Mutating a minibinder against a DUF559 protein

The target is a DUF559 domain-containing protein from a Planctomycetia bacterium.

Target sequence: MKYSKLPRPPKSACQLARNLRNNMTESEWKLWGHIRRKQLGVRFKRQVPIGNYIVDFFALEIGLVVEVDGSQHFSEKGEQKDKIRSNFLQDYGIKIARYANLEIFENIDGVVKDLVQIVNNMRTNEKSSPKLGRI

Starting minibinder, 77 residues: MRLLTFYLVRFVNRHRGSRDWIISAKRDRGDDDDDDDDGDMFSVTVRADGKSNSFYFQREEDRLLFLRLARLAIAAQ

The two are predicted to dock like this:
Amino acid sequence: MKYSKLPRPPKSACQLARNLRNNMTESEWKLWGHIRRKQLGVRFKRQVPIGNYIVDFFALEIGLVVEVDGSQHFSEKGEQKDKIRSNFLQDYGIKIARYANLEIFENIDGVVKDLVQIVNNMRTNEKSSPKLGRI
Amino acid sequence: MRLLTFYLVRFVNRHRGSRDWIISAKRDRGDDDDDDDDGDMFSVTVRADGKSNSFYFQREEDRLLFLRLARLAIAAQ
Repeated sequence: MKYSKLPRPPKSACQLARNLRNNMTESEWKLWGHIRRKQLGVRFKRQVPIGNYIVDFFALEIGLVVEVDGSQHFSEKGEQKDKIRSNFLQDYGIKIARYANLEIFENIDGVVKDLVQIVNNMRTNEKSSPKLGRI
Repeated sequence: MRLLTFYLVRFVNRHRGSRDWIISAKRDRGDDDDDDDDGDMFSVTVRADGKSNSFYFQREEDRLLFLRLARLAIAAQ
């Protein structure tokens, strides 16, 4: 397994995740339209609780989180919160791909191309490497 | 809808004066074998000058409204 066993989320995170799945943003819907149904070669789940965080999209098979940010998330305050969240996920061995709303709406082809490369790279490395969690 | 309308107008303005506008609509069925992906999605794609932008909706009536907005925005060129 390429990443560590994830912590069990609290019930409050699970409930919020259910609400978010019913109320996804417009940019999240657009990205989901391009990654659903294993379109990139792996199954993504949406609005997934991991610890106290809820991630937009998660490919459990390879340990990949994909997230969509608004333009406000590029402020220094938003960047610090994103760093703390990213460090938490990275401590479990999860890779994170993050895209701005502008990229989703005005360069979705570039986003999809980037994600395909990430997925293929992670799948190739997983198949060719011993799984660390077997030790 | 406000975010989608913003990006629609940006796309239309970027391609102002185009003579080859195409608007298309698609229904993407869900995956019956995946509880997280069992619903249909609806889309509108706006194309001009070899470029396109796609907009996605959970409900068909929202897609129909957006189609009308896209046609109006292009006609106002």

All the structures and binding effects described here are computed predictions, and none has been measured.

What happens in the first round, which mutates tyrosine 7 to glycine in the binder's first helix? The mutation is predicted to destabilize the complex severely. Tyr7 rests against the target's Leu102, Phe105 and Glu106, and with glycine in its place the binder can no longer be positioned reliably. Losing the ring probably leaves a largely hydrophobic patch uncovered. The starting design remains the baseline, meaning the best design so far, on which each new mutation is made.

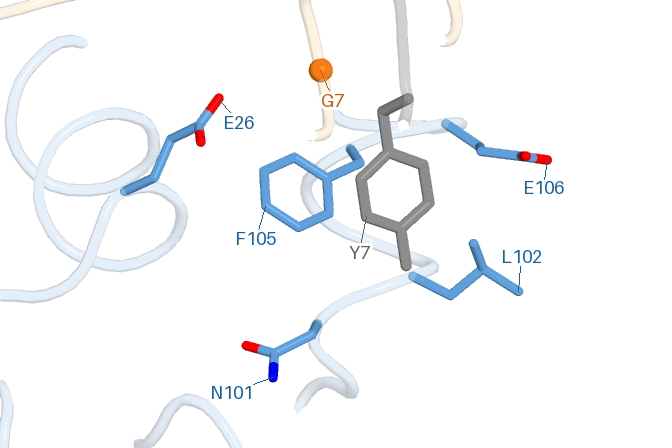
Binder tyrosine 7 to glycine, with the old side chain in gray, the new residue in orange, and target residues including Leu102, Phe105 and Glu106 in blue. Dashes in these pictures mark polar contacts in a single prediction; only those that persist from model to model count as bonds in the text.

How does the binder fare with aspartate 37 to serine, in its acidic loop? Predicted stability stays about the same, and the mutation is set aside. Asp37 lies against the target's Trp32 and Arg36 and forms a salt bridge with that arginine, whereas serine finds no lasting partner. Nearby binder residues also lose contacts, but Asp38 gains a salt bridge to the target's Arg46, which may compensate.

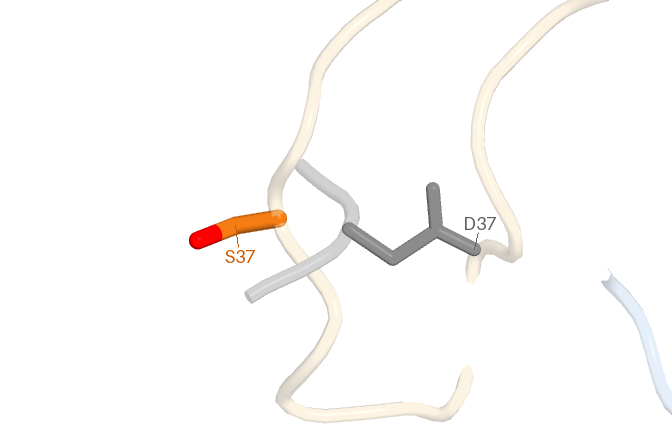
Binder aspartate 37 to serine, with the old binder laid onto the new pose and no target residue near enough to draw.

What about arginine 2 to phenylalanine, at the start of the binder's first helix? The modelled complex is about as stable as before, so the baseline stands. Both side chains only graze the target's Glu26, which likely explains why exchanging a charge for an aromatic ring matters so little.

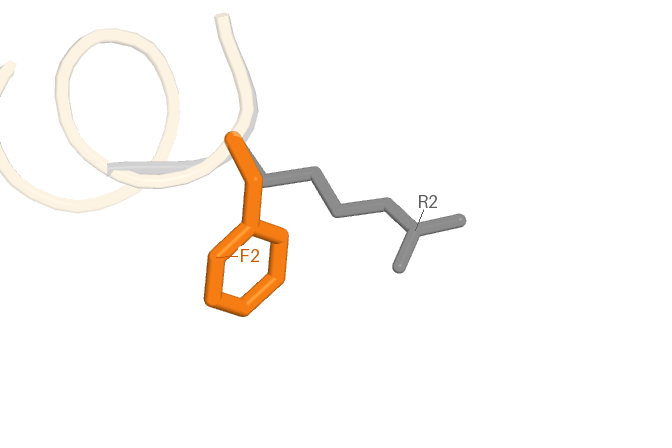
Binder arginine 2 to phenylalanine, with no target residue near enough to draw.

Farther along that helix, what does arginine 10 to tyrosine do? It is predicted to destabilize the complex and is dropped. The binder's Arg10 forms a salt bridge with the target's Glu106. Tyrosine still leans on that glutamate but carries no positive charge, suggesting that the charge pairing is worth more here than contact alone.

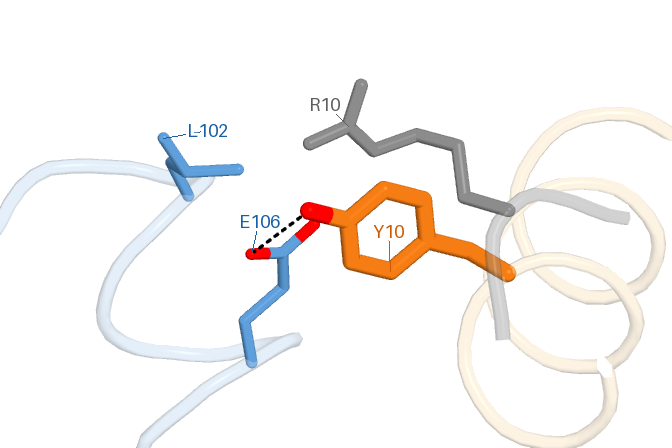
Binder arginine 10 to tyrosine, beside the target's Leu102 and Glu106.

What follows from glycine 30 to glutamine, in the binder's acidic loop? The prediction hardly moves, and glycine stays. Either residue makes a backbone hydrogen bond to the target's Arg37, an interaction that needs no particular side chain. Other contacts shift, including a new salt bridge from the binder's Asp38 to the target's Arg46, without any net benefit.

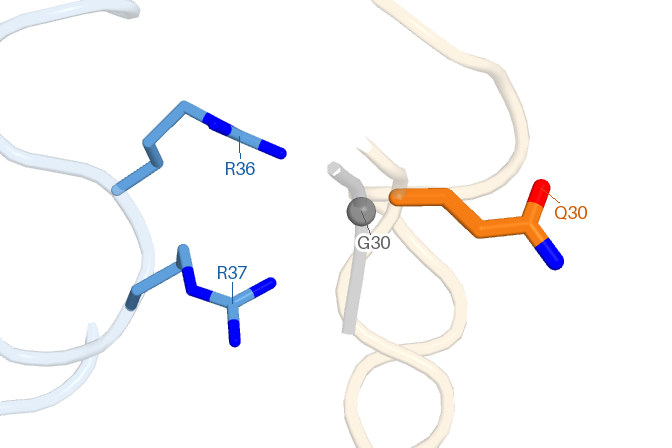
Binder glycine 30 to glutamine, near the target's Arg36 and Arg37.

And glycine 39 to methionine, toward the far end of the same loop? This round leaves predicted stability essentially unchanged, and the baseline with it. Methionine keeps glycine's backbone hydrogen bond to the target's Arg36 and adds packing against the target's Trp29. An extra hydrophobic contact from a long, flexible side chain is apparently not enough to matter.

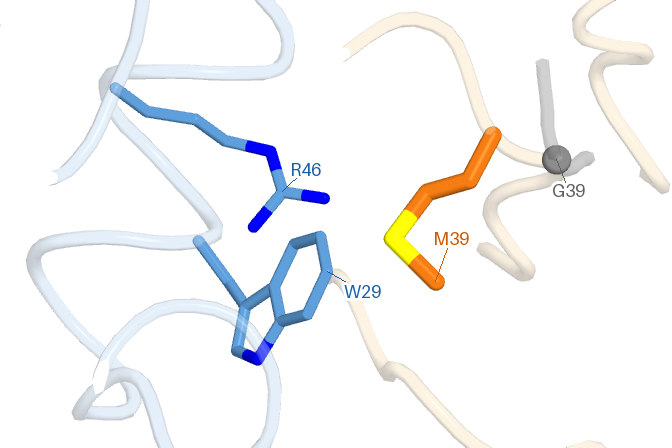
Binder glycine 39 to methionine, with the target's Trp29 and Arg46.

Back in the binder's first helix, how does tyrosine 7 to glutamate turn out? A large destabilization is predicted, so tyrosine is retained. The ring's packing against the target's Leu102, Phe105 and Glu106 gives way to a model with no dependable binding arrangement. Glutamate is a poor cover for hydrophobic residues, and its charge may also repel Glu106.

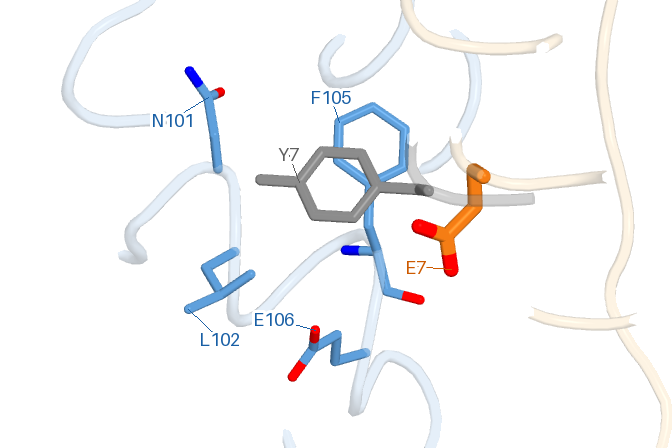
Binder tyrosine 7 to glutamate, with the target's Asn101, Leu102, Phe105 and Glu106.

What if the binder's loop is mutated from glycine 39 to proline? This is predicted to stabilize the complex, and the design becomes the new baseline. Proline preserves the backbone hydrogen bond to the target's Arg36 and settles against its Trp29. The loop also rearranges: the binder's Asp38 now packs against and hydrogen-bonds to the target's Trp32, while Asp37 gives up its packing and takes over from Asp36 a backbone hydrogen bond to the target's Arg46. Since methionine also reaches Trp29 without benefit, the gain plausibly comes from proline restricting the backbone to a shape that suits this surface.

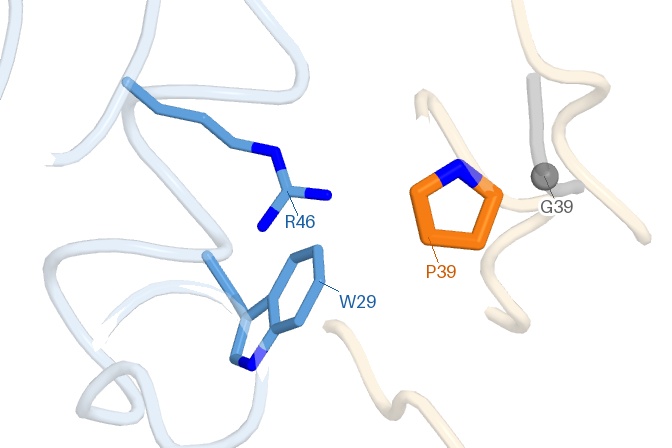
Binder glycine 39 to proline, with the target's Trp29 and Arg46.

With Pro39 in place, what is the effect of leucine 4 to lysine in the binder's first helix? It is about neutral in the prediction and is not kept. Leucine touches the target's Glu26 and Phe105 and makes a backbone hydrogen bond to Glu26. Lysine loses that bond and the Phe105 contact but forms a salt bridge with Glu26. Together with some reshuffling elsewhere, the gains and losses seem to cancel.

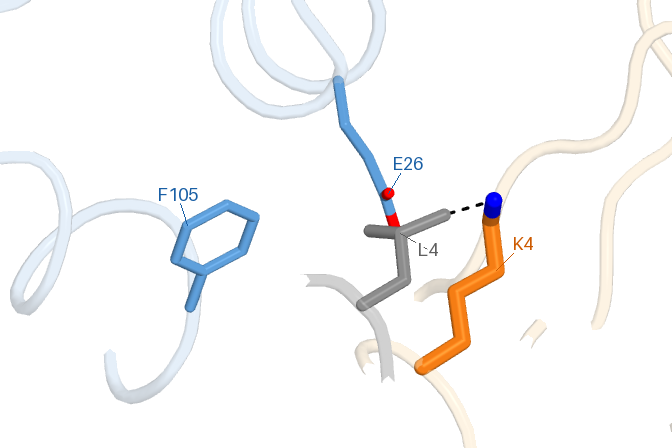
Binder leucine 4 to lysine, beside the target's Glu26 and Phe105.

How does the complex respond to aspartate 31 to glutamate in the binder's loop? Its computed stability is much the same, so aspartate remains. Both acids lie against the target's Arg37 and form a salt bridge with its Arg43. These long, flexible partners can probably accommodate the extra methylene group.

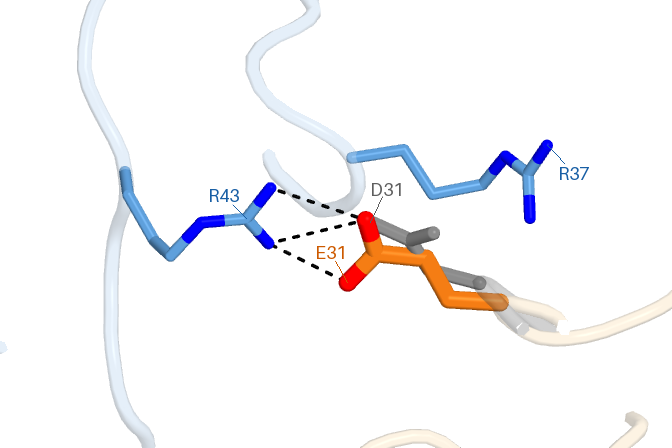
Binder aspartate 31 to glutamate, with the target's Arg37 and Arg43.

What comes of glutamine 58 to proline, in the loop after the binder's third strand? The mutation is predicted to stabilize the complex, and it joins Pro39 in the baseline. Like glutamine, proline sits against the target's Trp29. The contact changes lie nearby, where the binder's Tyr56 picks up packing with the target's Trp29 and Gly33, and Pro39 with the target's Arg46. A stiffer loop may seat these residues better, although Tyr56 has those contacts in the starting design too, so they may not be the whole explanation.

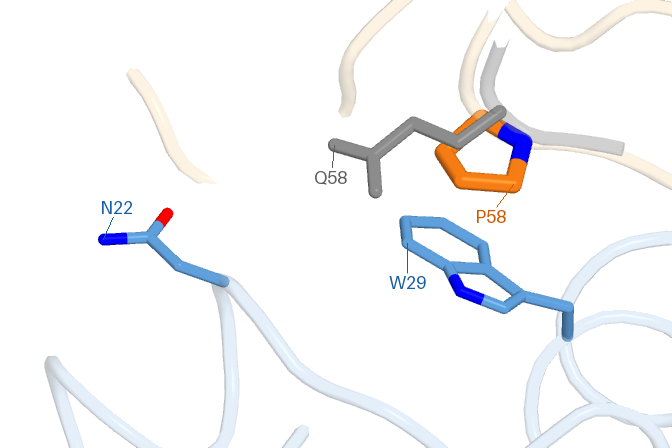
Binder glutamine 58 to proline, near the target's Asn22 and Trp29.

What does arginine 29 to proline do at the start of the binder's acidic loop? No appreciable change in stability is predicted, and the baseline holds. Arg29 makes backbone hydrogen bonds to the target's Arg36 and Arg37, and proline keeps only the bond to Arg36. The arginine side chain appears dispensable, while stiffening the chain here brings no evident reward.

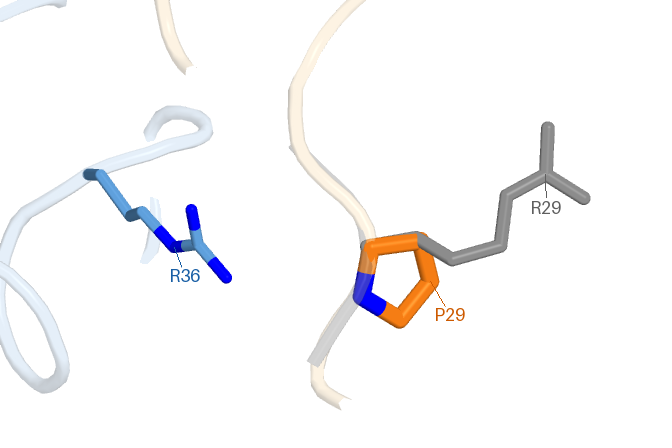
Binder arginine 29 to proline, beside the target's Arg36.

Later in that loop, how does aspartate 38 to alanine fare? The model predicts that it destabilizes the complex, so it is discarded. In the baseline, the binder's Asp38 nestles against the target's Trp32 and Arg36, with a hydrogen bond to the former and a salt bridge to the latter. Alanine merely brushes the target's Arg46, and the binder's Asp28 and Gly30 lose backbone hydrogen bonds as well. A new salt bridge from the binder's Asp32 to the target's Arg37 does not make up the difference, suggesting that Asp38 helps anchor the loop.

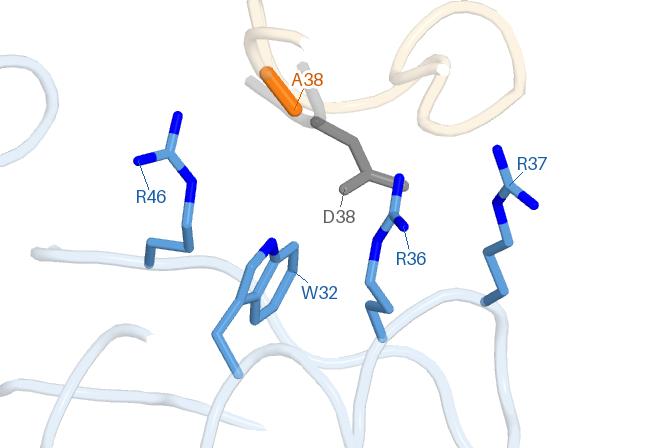
Binder aspartate 38 to alanine, with the target's Trp32, Arg36, Arg37 and Arg46.

What is the result of tyrosine 7 to arginine in the binder's first helix? It is predicted to destabilize the complex greatly and is not adopted. Without tyrosine against the target's Leu102, Phe105 and Glu106, the binder's placement becomes uncertain. Arginine is large and could in principle pair with Glu106, so bulk and a complementary charge seem to be no substitute for the aromatic ring.

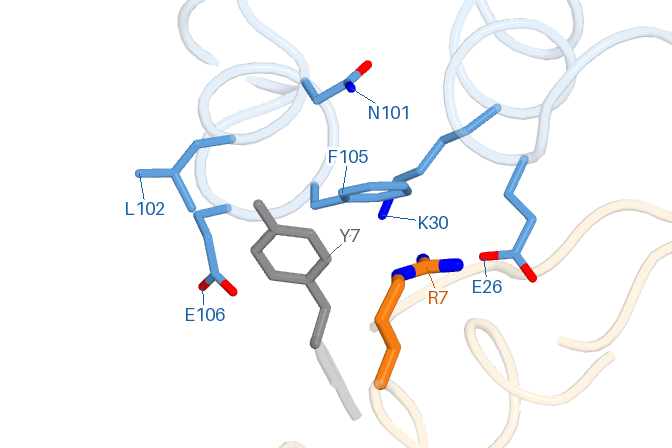
Binder tyrosine 7 to arginine, among target residues including Leu102, Phe105 and Glu106.

Where does aspartate 37 to glutamate leave the binder? Predicted stability is about level with the baseline, which is kept. By this round, Asp37 in the loop forms salt bridges with the target's Arg21 and Arg46 and a backbone hydrogen bond to Arg46, while glutamate scarcely reaches Arg46. The contacts do not explain why that loss costs so little, though the result echoes the earlier serine.

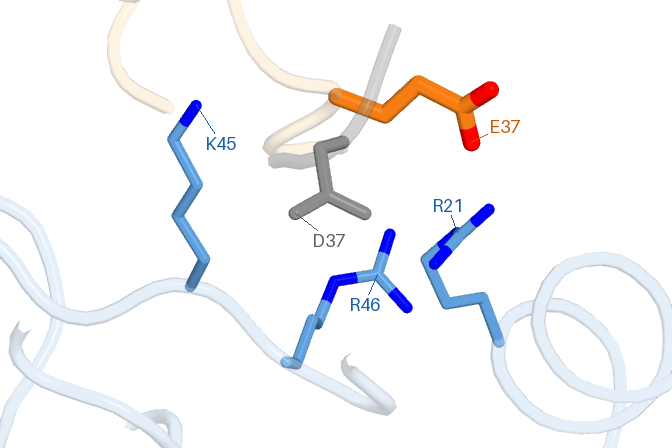
Binder aspartate 37 to glutamate, near the target's Arg21, Lys45 and Arg46.

Next door in the binder, what about aspartate 36 to asparagine? The complex is predicted to be neither more nor less stable to any real degree, and aspartate stays. Asp36 has no persistent partner in this baseline, and asparagine only skims the target's Arg46, so removing the charge probably disturbs little.

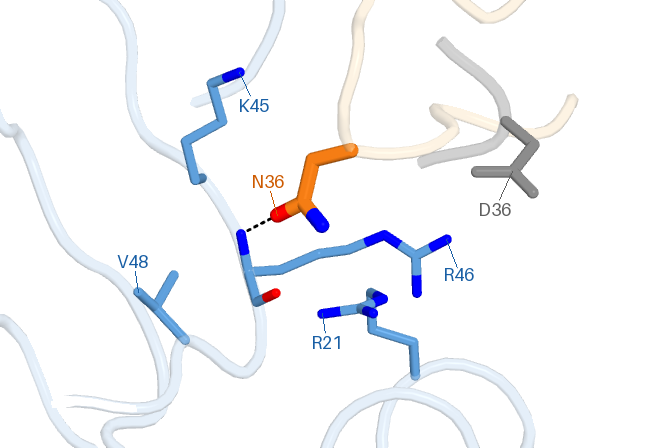
Binder aspartate 36 to asparagine, with the old binder laid onto the new pose near the target's Arg21, Lys45, Arg46 and Val48.

How does arginine 14 to glycine play out in the binder's first helix? It makes little difference to predicted stability and is not carried forward. Arg14 forms a salt bridge with the target's Glu106, and glycine has no lasting contact. The bridge may be redundant because the binder's Arg10 already pairs with the same glutamate.

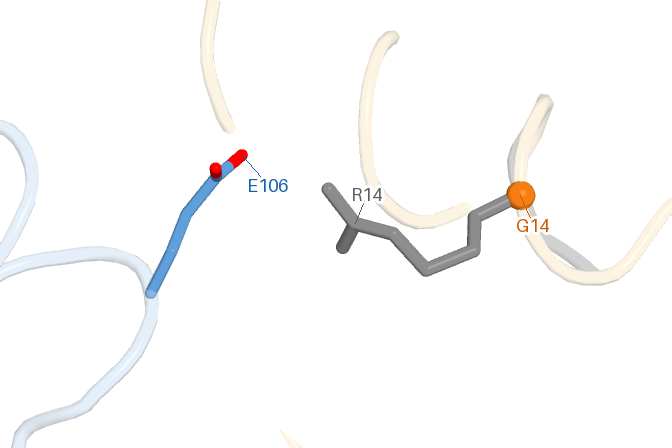
Binder arginine 14 to glycine, with the target's Glu106.

On the binder's third strand, what does serine 54 to aspartate bring? Stabilization of the complex is predicted, and Asp54 enters the baseline alongside both prolines. Serine contributes a backbone hydrogen bond to the target's Lys30. Aspartate retains it, adds a salt bridge to that lysine and hydrogen-bonds to the target's His34. The benefit likely comes from placing a short acidic side chain where the backbone already holds it close to suitable partners.

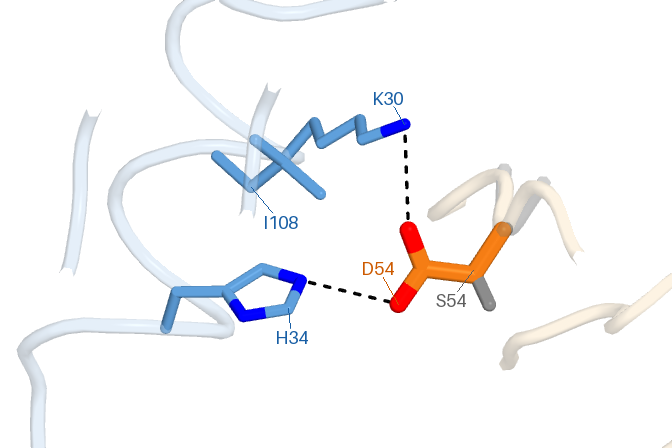
Binder serine 54 to aspartate, with the target's Lys30, His34 and Ile108.

What happens with asparagine 53 to tyrosine, on the same strand? This mutation is predicted to destabilize the complex, so asparagine is kept. The binder's Asn53 hydrogen-bonds to the target's Lys30 and to the backbone of its Phe105. Tyrosine keeps the latter bond and packs against Phe105, but lets go of Lys30. The binder's Leu4 also loses its packing with Phe105 and its hydrogen bond to the target's Glu26, and Tyr7 parts from the target's Leu102. The larger ring may be crowding the first helix out of position.

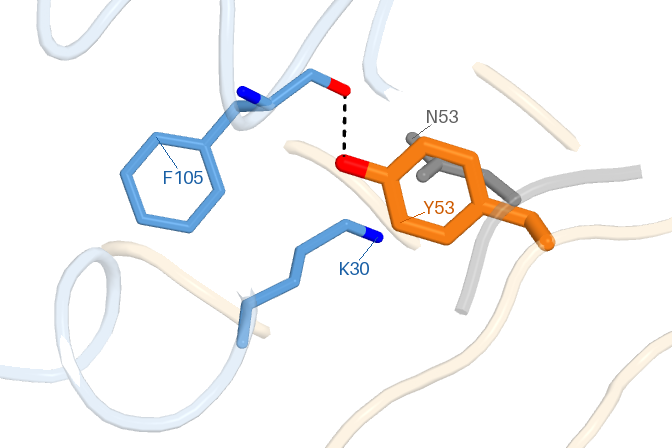
Binder asparagine 53 to tyrosine, beside the target's Lys30 and Phe105.

The best design overall combines glycine 39 to proline, glutamine 58 to proline and serine 54 to aspartate. Together they are predicted to stabilize the complex greatly relative to the start, and the interface is modelled with confidence.

Final sequence: MRLLTFYLVRFVNRHRGSRDWIISAKRDRGDDDDDDDDPDMFSVTVRADGKSNDFYFPREEDRLLFLRLARLAIAAQ

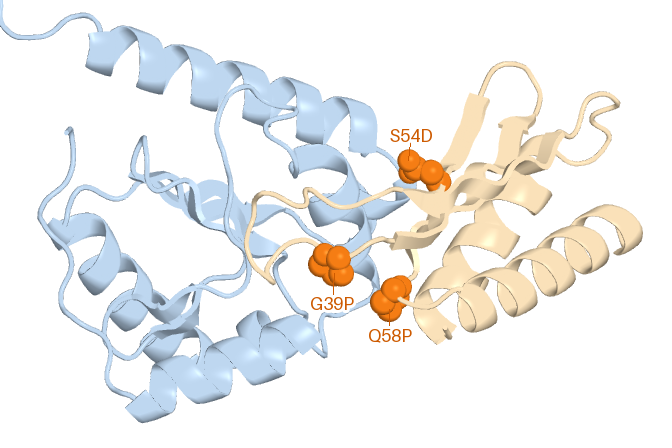
The whole final complex, with the target in pale blue, the binder in pale orange and the side chains that differ from the start as orange spheres.

What, then, does this target want from a binder? At the target's Leu102, Phe105 and Glu106, the predictions favor tyrosine at binder position 7, supported by a positively charged arginine at 10. Around the target's Lys30 and His34, they favor compact polar side chains, with asparagine at binder position 53 and aspartate at 54. Beside the target's Trp29 they favor prolines at binder positions 39 and 58, and with Pro39 present, an aspartate at 38 to engage the target's Trp32 and Arg36. The binder's Met41 and Tyr56 also cover this region, though no round tests them.

The predictions argue most strongly against glycine or a charged residue at binder position 7, and also against tyrosine at 10 or 53 and alanine at 38. Binder positions 2, 4, 14, 29, 30, 31, 36 and 37 tolerate the mutations tried without gaining from them. An added contact alone is often not enough: the modelled gains come from mutations that keep a residue's existing contacts while stiffening a loop next to the target's Trp29 or adding a well-placed charge.